# Designing an antibody Fv against a Jeotgalibacillus RNA 2',3'-cyclic phosphodiesterase

Target phosphodiesterase: MQLEALEMSNPHYFIAAELPADVKEKIEKQKKQWSEKFKFKQWTHMEDLHITLAFLGAADEKEIEQYQRYLKEKIPELPAADLVIERTDYFGREANPRIFWIGPKDELGLQTLYNLVQQIVAKAGGTTEKRPYRPHITLAKKWIGNETFQLPESIQAIDFTVSSVALYRIHPAESPKYEVVARFMMQQ

Starting heavy (HC) and light (LC) chains, each numbered sequentially: VH: EVQLVESGGGLVQPGGSLRLSCAASGYISRYLGMNWVRQAPGKGLEWVGWIKRRNGKTTYAADFKRRFTFSLDTSKSTAYLQMNSLRAEDTAVYYCAKMGSESDNTIVAFDVWGQGTLVTVSS VL: DIQMTQSPSSLSASVGDRVTITCSASQDDYSPYNWYQQKPGKAPKVLIYFADKLQSGVPSRFSGSGSGTDFTLTISSLQPEDFATYYCQQLNALGATFGQGTKVEIK

Predicted starting complex, target first:
Amino acid sequence: MQLEALEMSNPHYFIAAELPADVKEKIEKQKKQWSEKFKFKQWTHMEDLHITLAFLGAADEKEIEQYQRYLKEKIPELPAADLVIERTDYFGREANPRIFWIGPKDELGLQTLYNLVQQIVAKAGGTTEKRPYRPHITLAKKWIGNETFQLPESIQAIDFTVSSVALYRIHPAESPKYEVVARFMMQQ
Amino acid sequence: EVQLVESGGGLVQPGGSLRLSCAASGYISRYLGMNWVRQAPGKGLEWVGWIKRRNGKTTYAADFKRRFTFSLDTSKSTAYLQMNSLRAEDTAVYYCAKMGSESDNTIVAFDVWGQGTLVTVSS
Amino acid sequence: DIQMTQSPSSLSASVGDRVTITCSASQDDYSPYNWYQQKPGKAPKVLIYFADKLQSGVPSRFSGSGSGTDFTLTISSLQPEDFATYYCQQLNALGATFGQGTKVEIK
């Protein structure tokens, strides 16, 4: 019974826009300052910072090969997306949020990239997201402070270009926990 | 509330040049790009291209890439369309239109249009 | 290059009729599709964005649907003020393309 359940588990994957290393460092600097002030259970490791495009859940090697084939074909068709990160926000309750995040201003390139990735997921037989797209970079999860969380008004604006998409495998017991399985460069 | 006003249209001979202006008023910091769209008399809408206000990057529809140039003057909240080597088939009403956001989410559509300015290319 | 074809090119209908306009793309380009209304002598205005989302201030008799390469604008009960030309638009990071337009005449 337990052996069979353990043997049926597949790794979990997602597809994301990658952040340039210098952007991760800028975010890390601000995140460290906030981590001294805000009491969250988990803070995202600098190397795990990303903008999710699709959650794939558990997948086998054939499914991952199919995703890689479509991504390799289609991602190079899209131009790099120029983003500005300056918005702070949360998911969950304002006083004790489940997720504290920063996000880009509205941008057509990121929206187009998201739409393409969702179509790839549908073509590969996966489940697409039905909710409106809310692009974000998760900084922290689960407020555990005794006081009410006070959302910062903003982060100092960070301009950067998304030039690549990665397929990530999740290693839940590690930190950093996301392994790049494959990387796909956008049109330059 | 954003308003757009085009100007600079008129009569020009084939081979000539003309510069159109699109003056924006209101809260400009909310829109991401300025588009030019033309409409020949009795015909449909044709996208000419855009310029992103934030970084000045341009994209042109293929037919216009060599003859038309977009620019911005952010101090005047004005976008420009420089048209060179004009031909009779360039006769049209030229609109500017912004891509915008009504809320925290971007509307991926041309949500505010100017009234248009007529360009006539004839000898 | 992507080609956008609207159908029909024109139509006549009575007040109260259900009107359907279709738009087909030559290939799937991952675009959200938009719909615009243009009245004679006026600039276009957006009715529908992201294929099926109604712009603020647009009457609920307008609706959009579709995905992939085939998209539809529906006016559930045509009104006299709906006399206009309607355009579909593909819009993405690579640019925009309009359909050729559909003229709706009220009879």
């Amino acid at each position: 019974m337990q052996l069979e359940a353990l043997e049926m588990s597949n790794p979990h994957y997602f597809i994301a826009a990658e952040l340039p290393a210098d952007v991760k460092e800028k975010i890390e600097k601000q995140k460290k300052q906030w981590s001294e002030k805000f009491k969250f259970k988990q803070w995202t490791h600098m190397e795990d910072l990303h903008i999710t495009l699709a959650f794939l859940g558990a997948a086998d090697e054939k499914e991952i090969e199919q995703y890689q084939r479509y991504l390799k074909e289609k991602i190079p068709e899209l131009p790099a997306a120029d983003l500005v990160i300056e918005r702070t926000d949360y998911f969950g309750r304002e006083a004790n949020p489940r997720i504290f995040w920063i996000g880009p201003k509205d941008e057509l390139g990121l929206q187009t990239l998201y739409n393409l990735v969702q179509q790839i997921v549908a073509k590969a037989g996966g489940t697409t997201e039905k909710r409106p797209y809310r692009p974000h970079i998760t900084l922290a999860k689960k407020w555990i402070g005794n006081e009410t969380f006070q959302l910062p008004e903003s982060i100092q604006a960070i301009d950067f270009t998304v030039s690549s998409v990665a397929l990530y495998r999740i290693h839940p017991a590690e930190s950093p926990k996301y392994e790049v399985v494959a990387r796909f460069m956008m049109q330059q | 509330e954003v308003q757009l006003v085009e100007s600079g249209g008129g009569l020009v001979q084939p081979g000539g040049s003309l510069r159109l202006s699109c003056a924006a008023s209101g809260y400009i910091s909310r829109y991401l790009g300025m588009n030019w769209v033309r409409q020949a008399p009795g015909k449909g809408l044709e996208w000419v291209g855009w310029i992103k206000r934030r970084n000045g990057k341009t994209t042109y529809a293929a037919d216009f890439k060599r003859r038309f140039t977009f620019s911005l003057d952010t101090s005047k909240s004005t976008a420009y369309l420089q048209m060179n080597s004009l031909r009779a088939e360039d006769t049209a009403v030229y609109y500017c239109a912004k891509m915008g956001s009504e809320s925290d989410n971007t509307i991926v559509a041309f949500d505010v249009w100017g009234q248009g300015t007529l360009v006539t290319v004839s000898s | 290059d992507i080609q956008m074809t609207q159908s029909p090119s024109s139509l006549s209908a009575s007040v109260g009729d259900r009107v359907t306009i279709t738009c087909s793309a030559s290939q799937d380009d991952y675009s959200p599709y938009n719909w615009y209304q243009q009245k004679p002598g006026k600039a276009p205005k957006v009715l529908i964005y992201f294929a099926d989302k109604l712009q603020s201030g647009v009457p609920s008799r307008f609706s959009g649907s579709g995905s992939g390469t085939d998209f539809t604008l529906t006016i559930s009960s045509l009104q006299p003020e709906d006399f206009a030309t309607y355009y579909c638009q593909q819009l993405n990071a690579l640019g925009a393309t309009f359909g050729q337009g559909t003229k709706v005449e009220i009879k």

All structures and binding changes here are computed predictions, not experimental observations.

## The light-chain loops and CDR-H3

Round 1. Is LC L91->W bad news for binding?

Prediction: Yes, binding suffers badly. In CDR-L3, L91 packs against target L108, while the tryptophan variant has no reliable pose. The bulky indole may not fit where leucine does.

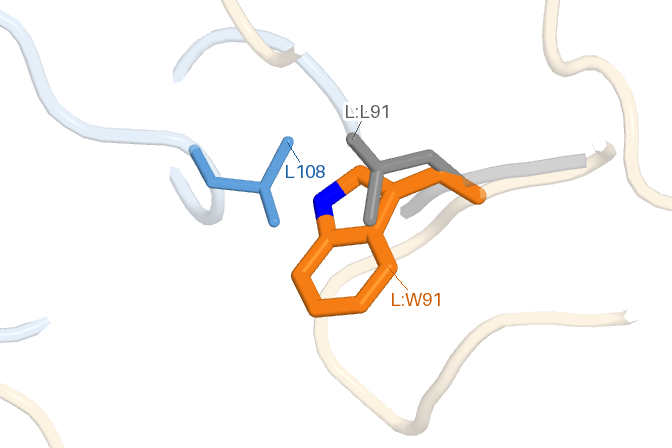
LC L91->W near target L108, overlaid on the earlier pose, with the old side chain gray, the new one orange and the target blue. Throughout, dashed lines are the polar contacts of just the one model drawn; the discussion ignores those that don't recur across predictions.

Round 2. Does HC N105->E/LC N92->Y make the binder stickier?

Prediction: No, less sticky. HC N105 only grazes target D106, LC N92 rests on target T112, and the variant cannot be placed with confidence. Charge repulsion at D106 or crowding at T112 could be responsible, but neither edit is tested alone.

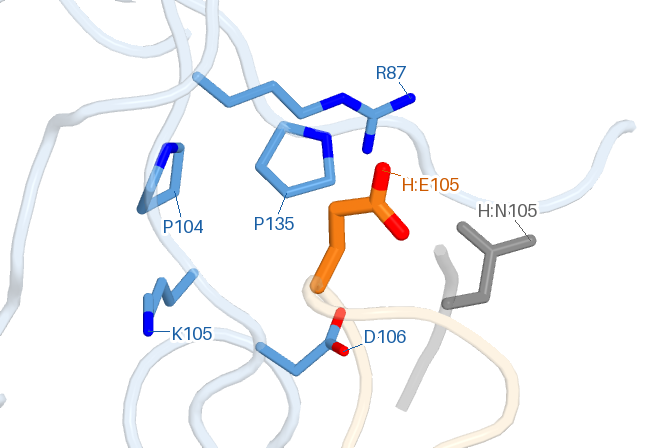
HC N105->E, overlaid on the earlier pose, near target R87, K105 and D106.

Round 3. Does binding get better or worse with LC Y30->S?

Prediction: Most likely neither. In CDR-L1, Y30 hydrogen-bonds to target K74 and E77 and packs against K74, L116 and Q119. Serine instead touches target N115 and bonds to it through the backbone, while HC K57 loses its salt bridge to target D82. The contacts do not explain why this costs so little.

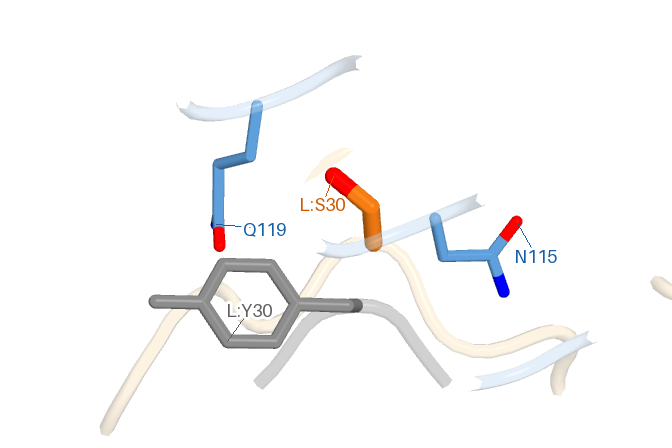
LC Y30->S near target N115 and Q119, with the old binder overlaid on the new pose.

Round 4. What is the verdict on HC S103->Y/LC A93->P?

Prediction: Unfavorable, with weaker binding. HC S103 scarcely reaches target D106, whereas LC A93 packs on target P79 and T112 and makes a backbone hydrogen bond to T112. The variant's pose is uncertain. Proline lacks a backbone NH and could disturb that arrangement, though the tyrosine may also matter.

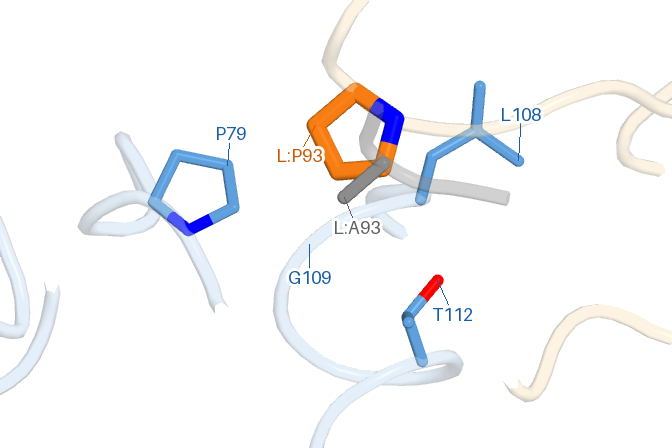
LC A93->P near target P79, L108 and T112.

Round 5. For binding, is LC Y30->D an improvement or a regression on the best design so far?

Prediction: A large regression. No dependable pose emerges to show what replaces the tyrosine's contacts. Since serine is tolerated, losing the ring seems an insufficient explanation, and a negative charge near target E77 may be the problem.

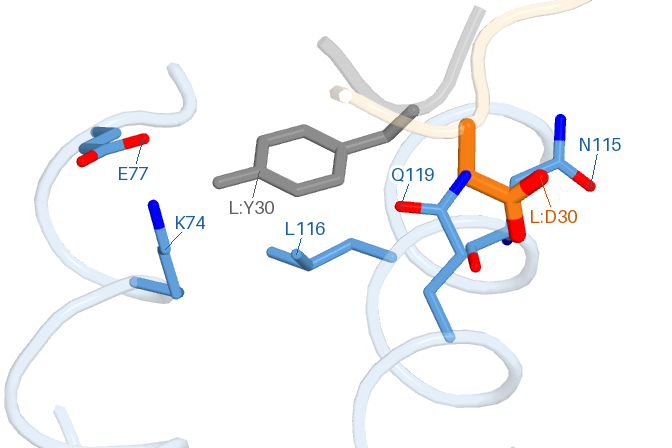
LC Y30->D, overlaid on the earlier pose, near target K74, E77 and L116.

Round 6. With LC L91->D, would the complex be more or less stable?

Prediction: Less stable. Leucine's nonpolar contact with target L108 would give way to a carboxylate, which is costly to bury, and the pose becomes unreliable. Together with the tryptophan result, this suggests a preference for a medium-sized hydrophobic side chain.

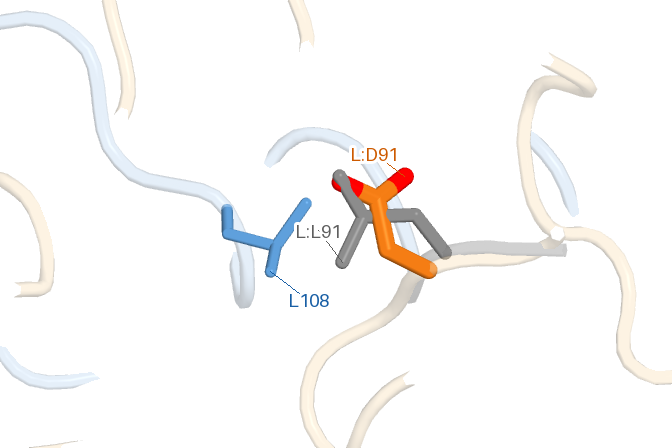
LC L91->D beside target L108.

## The heavy-chain loops around target K105 to L108

Round 7. Does HC S29->F spell trouble for binding?

Prediction: No, it is neutral. In CDR-H1, S29 just brushes target K105, and phenylalanine finds no lasting contact. HC I107 gains packing on target D106, while HC K57 loses its salt bridge to target D82. The ring seems to have nothing to rest against. The starting design remains the best design so far.

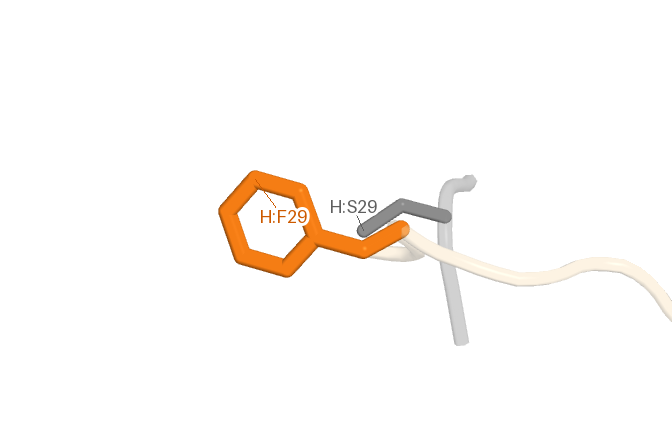
HC S29->F, with the old binder overlaid on the new pose and no target residue close enough to draw.

Round 8. Does HC V108->F help the binder stick?

Prediction: Yes, it is far stickier. From CDR-H3, valine reaches only target L108, but phenylalanine packs against D106, E107, L108 and Q111. The broad ring probably fills space that valine leaves open where a target loop meets a helix. This edit is carried forward.

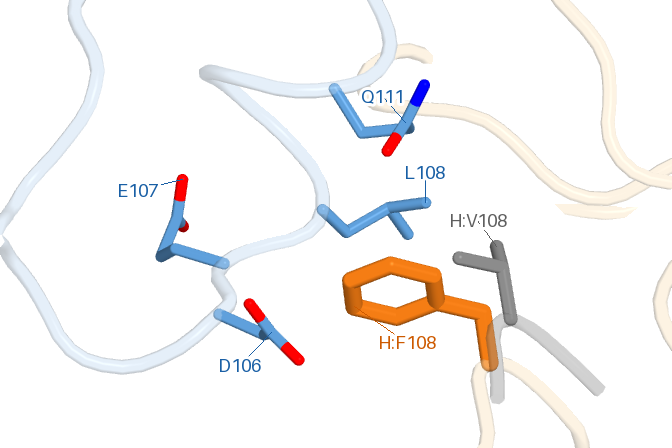
HC V108->F against target D106, E107, L108 and Q111.

Round 9. Is binding stronger or weaker with HC T106->N?

Prediction: Most likely neither. Threonine packs on target D106, and asparagine makes no persistent contact. Elsewhere, HC Y31 gains a hydrogen bond to target E86, HC L32 and R54 pack on target D106 and V84 respectively, and LC Y30 leaves target L78. These shifts may offset one another, and the edit is not kept.

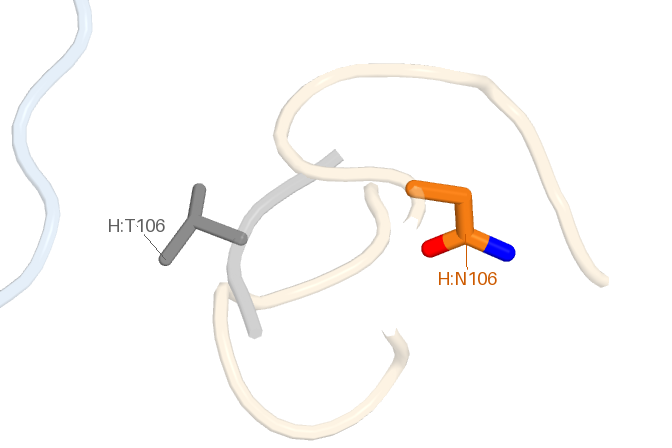
HC T106->N, with the old binder overlaid on the new pose and no target residue near enough to show.

## CDR-L1 and its surroundings

Round 10. How does LC P32->N fare?

Prediction: Favorably, as binding improves. Proline has no steady contact, whereas asparagine hydrogen-bonds to N115 on the target helix. LC F50 also gains packing on target Q111, although LC Y30 loses touch with target L78. A short amide that can both donate and accept hydrogen bonds appears to suit N115. The edit joins the best design so far.

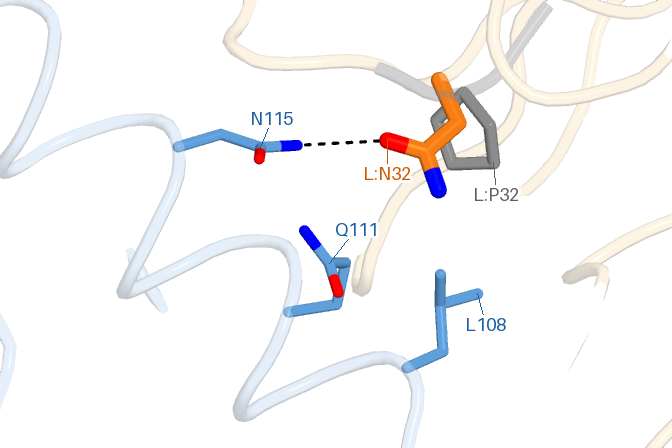
LC P32->N near target L108, Q111 and N115.

Round 11. Is LC Y30->Q a step forward or back for binding?

Prediction: A large step back. Glutamine keeps the backbone bond to target N115 and the packing on N115, L116 and Q119, but trades the hydrogen bonds to K74 and E77 for bonding to Q119. The LC N32 bond to target N115 and LC F50 packing on target Q111 also disappear. HC R30 and T106 gain polar contacts with target D159 and D106 respectively, evidently without compensating. Glutamine may unsettle this region, though why serine is tolerated in the starting design remains unclear.

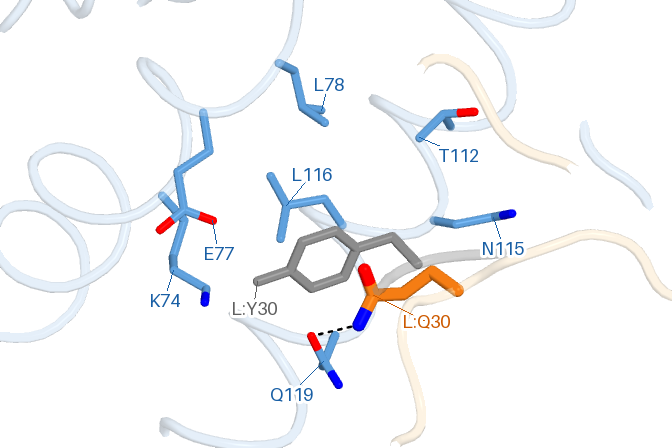
LC Y30->Q among target K74, E77, N115, L116 and Q119.

Round 12. Would HC N105->Q/LC D29->K make the complex more or less stable?

Prediction: More stable. LC D29 has no consistent contact, but lysine forms a salt bridge with target E77. HC Q105 gives up asparagine's marginal touch on target D106. Elsewhere, HC E102 gains a salt bridge to target R134, and HC R54 and I107 pack on target V84 and D106 respectively. Charge complementarity with E77 is a plausible cause, but the edits' effects cannot be separated. Both are carried forward.

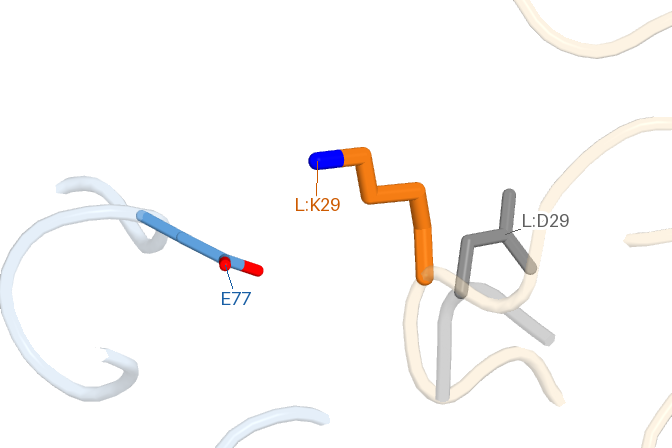
LC D29->K beside target E77.

## The light chain around target E77 and P79

Round 13. Does LC L94->I hurt binding?

Prediction: No, it makes little difference. At this CDR-L3 position, either isomer packs on target P79, which seems indifferent to where the side chain branches. The salt bridge from HC E102 to target R134 is lost at no clear cost. Leucine stays.

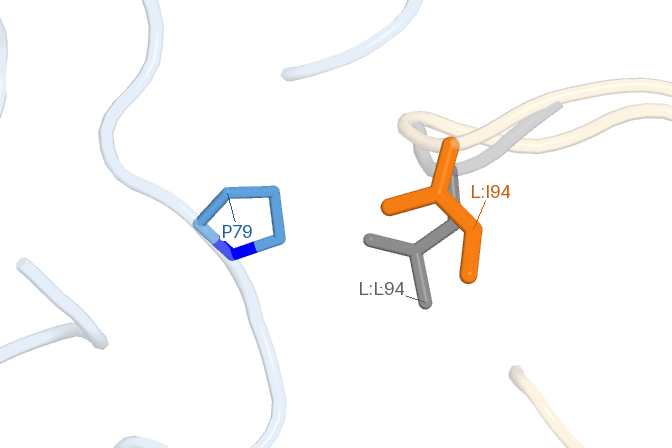
LC L94->I against target P79.

Round 14. With LC K29 now present, does LC Y30->Q make the binder stickier?

Prediction: No, less sticky. Glutamine retains the contacts with target N115 and L116 and hydrogen-bonds to Q119, but loses tyrosine's bond to E77 and its packing on Q119. Bonding to Q119 again seems a poor exchange for the ring's longer reach.

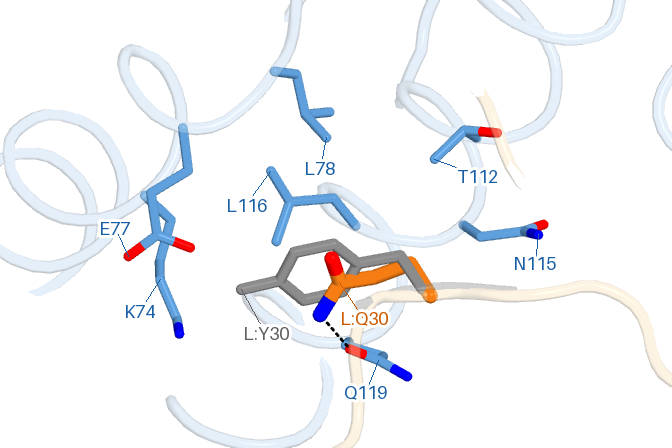
LC Y30->Q near target E77, N115, L116 and Q119.

Round 15. Does binding get better or worse with LC N32->Q/LC L94->K?

Prediction: Worse, most likely. Q32 loses asparagine's hydrogen bond to target N115 and only skims L108, Q111 and N115. K94 still packs on target P79 and adds a bond to the E77 backbone. HC T106 gains packing and hydrogen bonds at target D106, but HC L32 and E102 lose contacts there, and E102 loses its salt bridge to target R87. The longer amide may be poorly placed, though neither edit can be blamed alone.

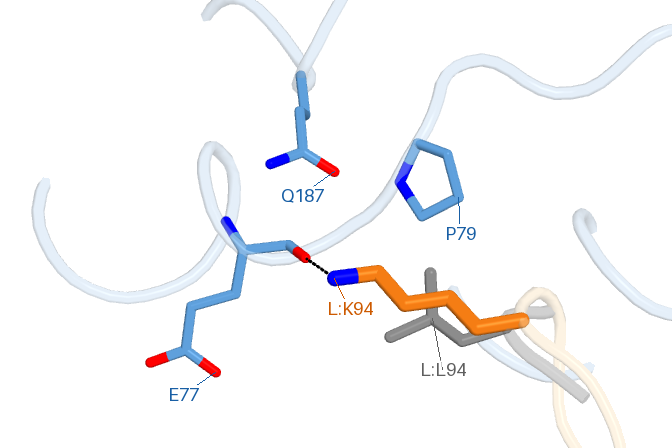
LC L94->K near target E77, P79 and Q187.

## The whole interface

The best design overall comes from round 12 and carries HC N105->Q/HC V108->F/LC D29->K/LC P32->N. It has a confidently modelled interface and is predicted to bind far better than the starting design.

Its sequence: VH: EVQLVESGGGLVQPGGSLRLSCAASGYISRYLGMNWVRQAPGKGLEWVGWIKRRNGKTTYAADFKRRFTFSLDTSKSTAYLQMNSLRAEDTAVYYCAKMGSESDQTIFAFDVWGQGTLVTVSS VL: DIQMTQSPSSLSASVGDRVTITCSASQDKYSNYNWYQQKPGKAPKVLIYFADKLQSGVPSRFSGSGSGTDFTLTISSLQPEDFATYYCQQLNALGATFGQGTKVEIK

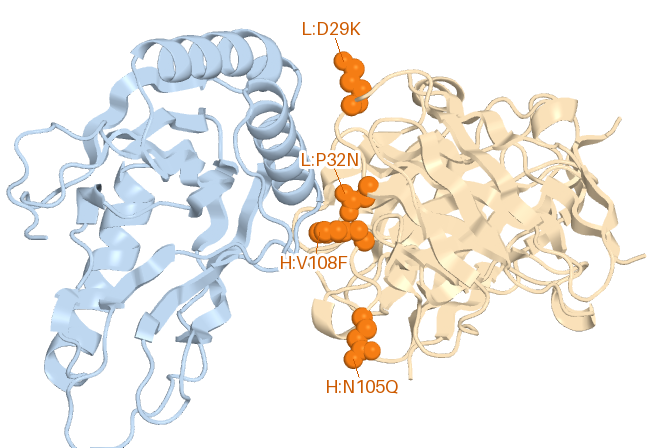
The final complex, with the target pale blue, the binder pale orange and the changed side chains as orange spheres.

The predictions favor hydrophobic cover for target L108, with an aromatic ring at HC 108 and leucine at LC 91, supported by HC W50. Along the target helix, they favor a short amide at LC 32 for N115 and tyrosine at LC 30, although serine is tolerated there in the starting design. Leucine or isoleucine at LC 94 suits target P79, next to the backbone bond from LC A93 to target T112.

Around this core, LC K29 and HC K52, R54 and K57 meet target E77, E107, D159 and D82 respectively, and HC E102 meets target R87 and R134. None of these charge pairings is tested by an edit made alone.

The predictions argue against tryptophan or aspartate at LC 91 and against aspartate or glutamine at LC 30. Tyrosine at LC 92, proline at LC 93 and glutamine at LC 32 also merit caution, though each appears only alongside another edit.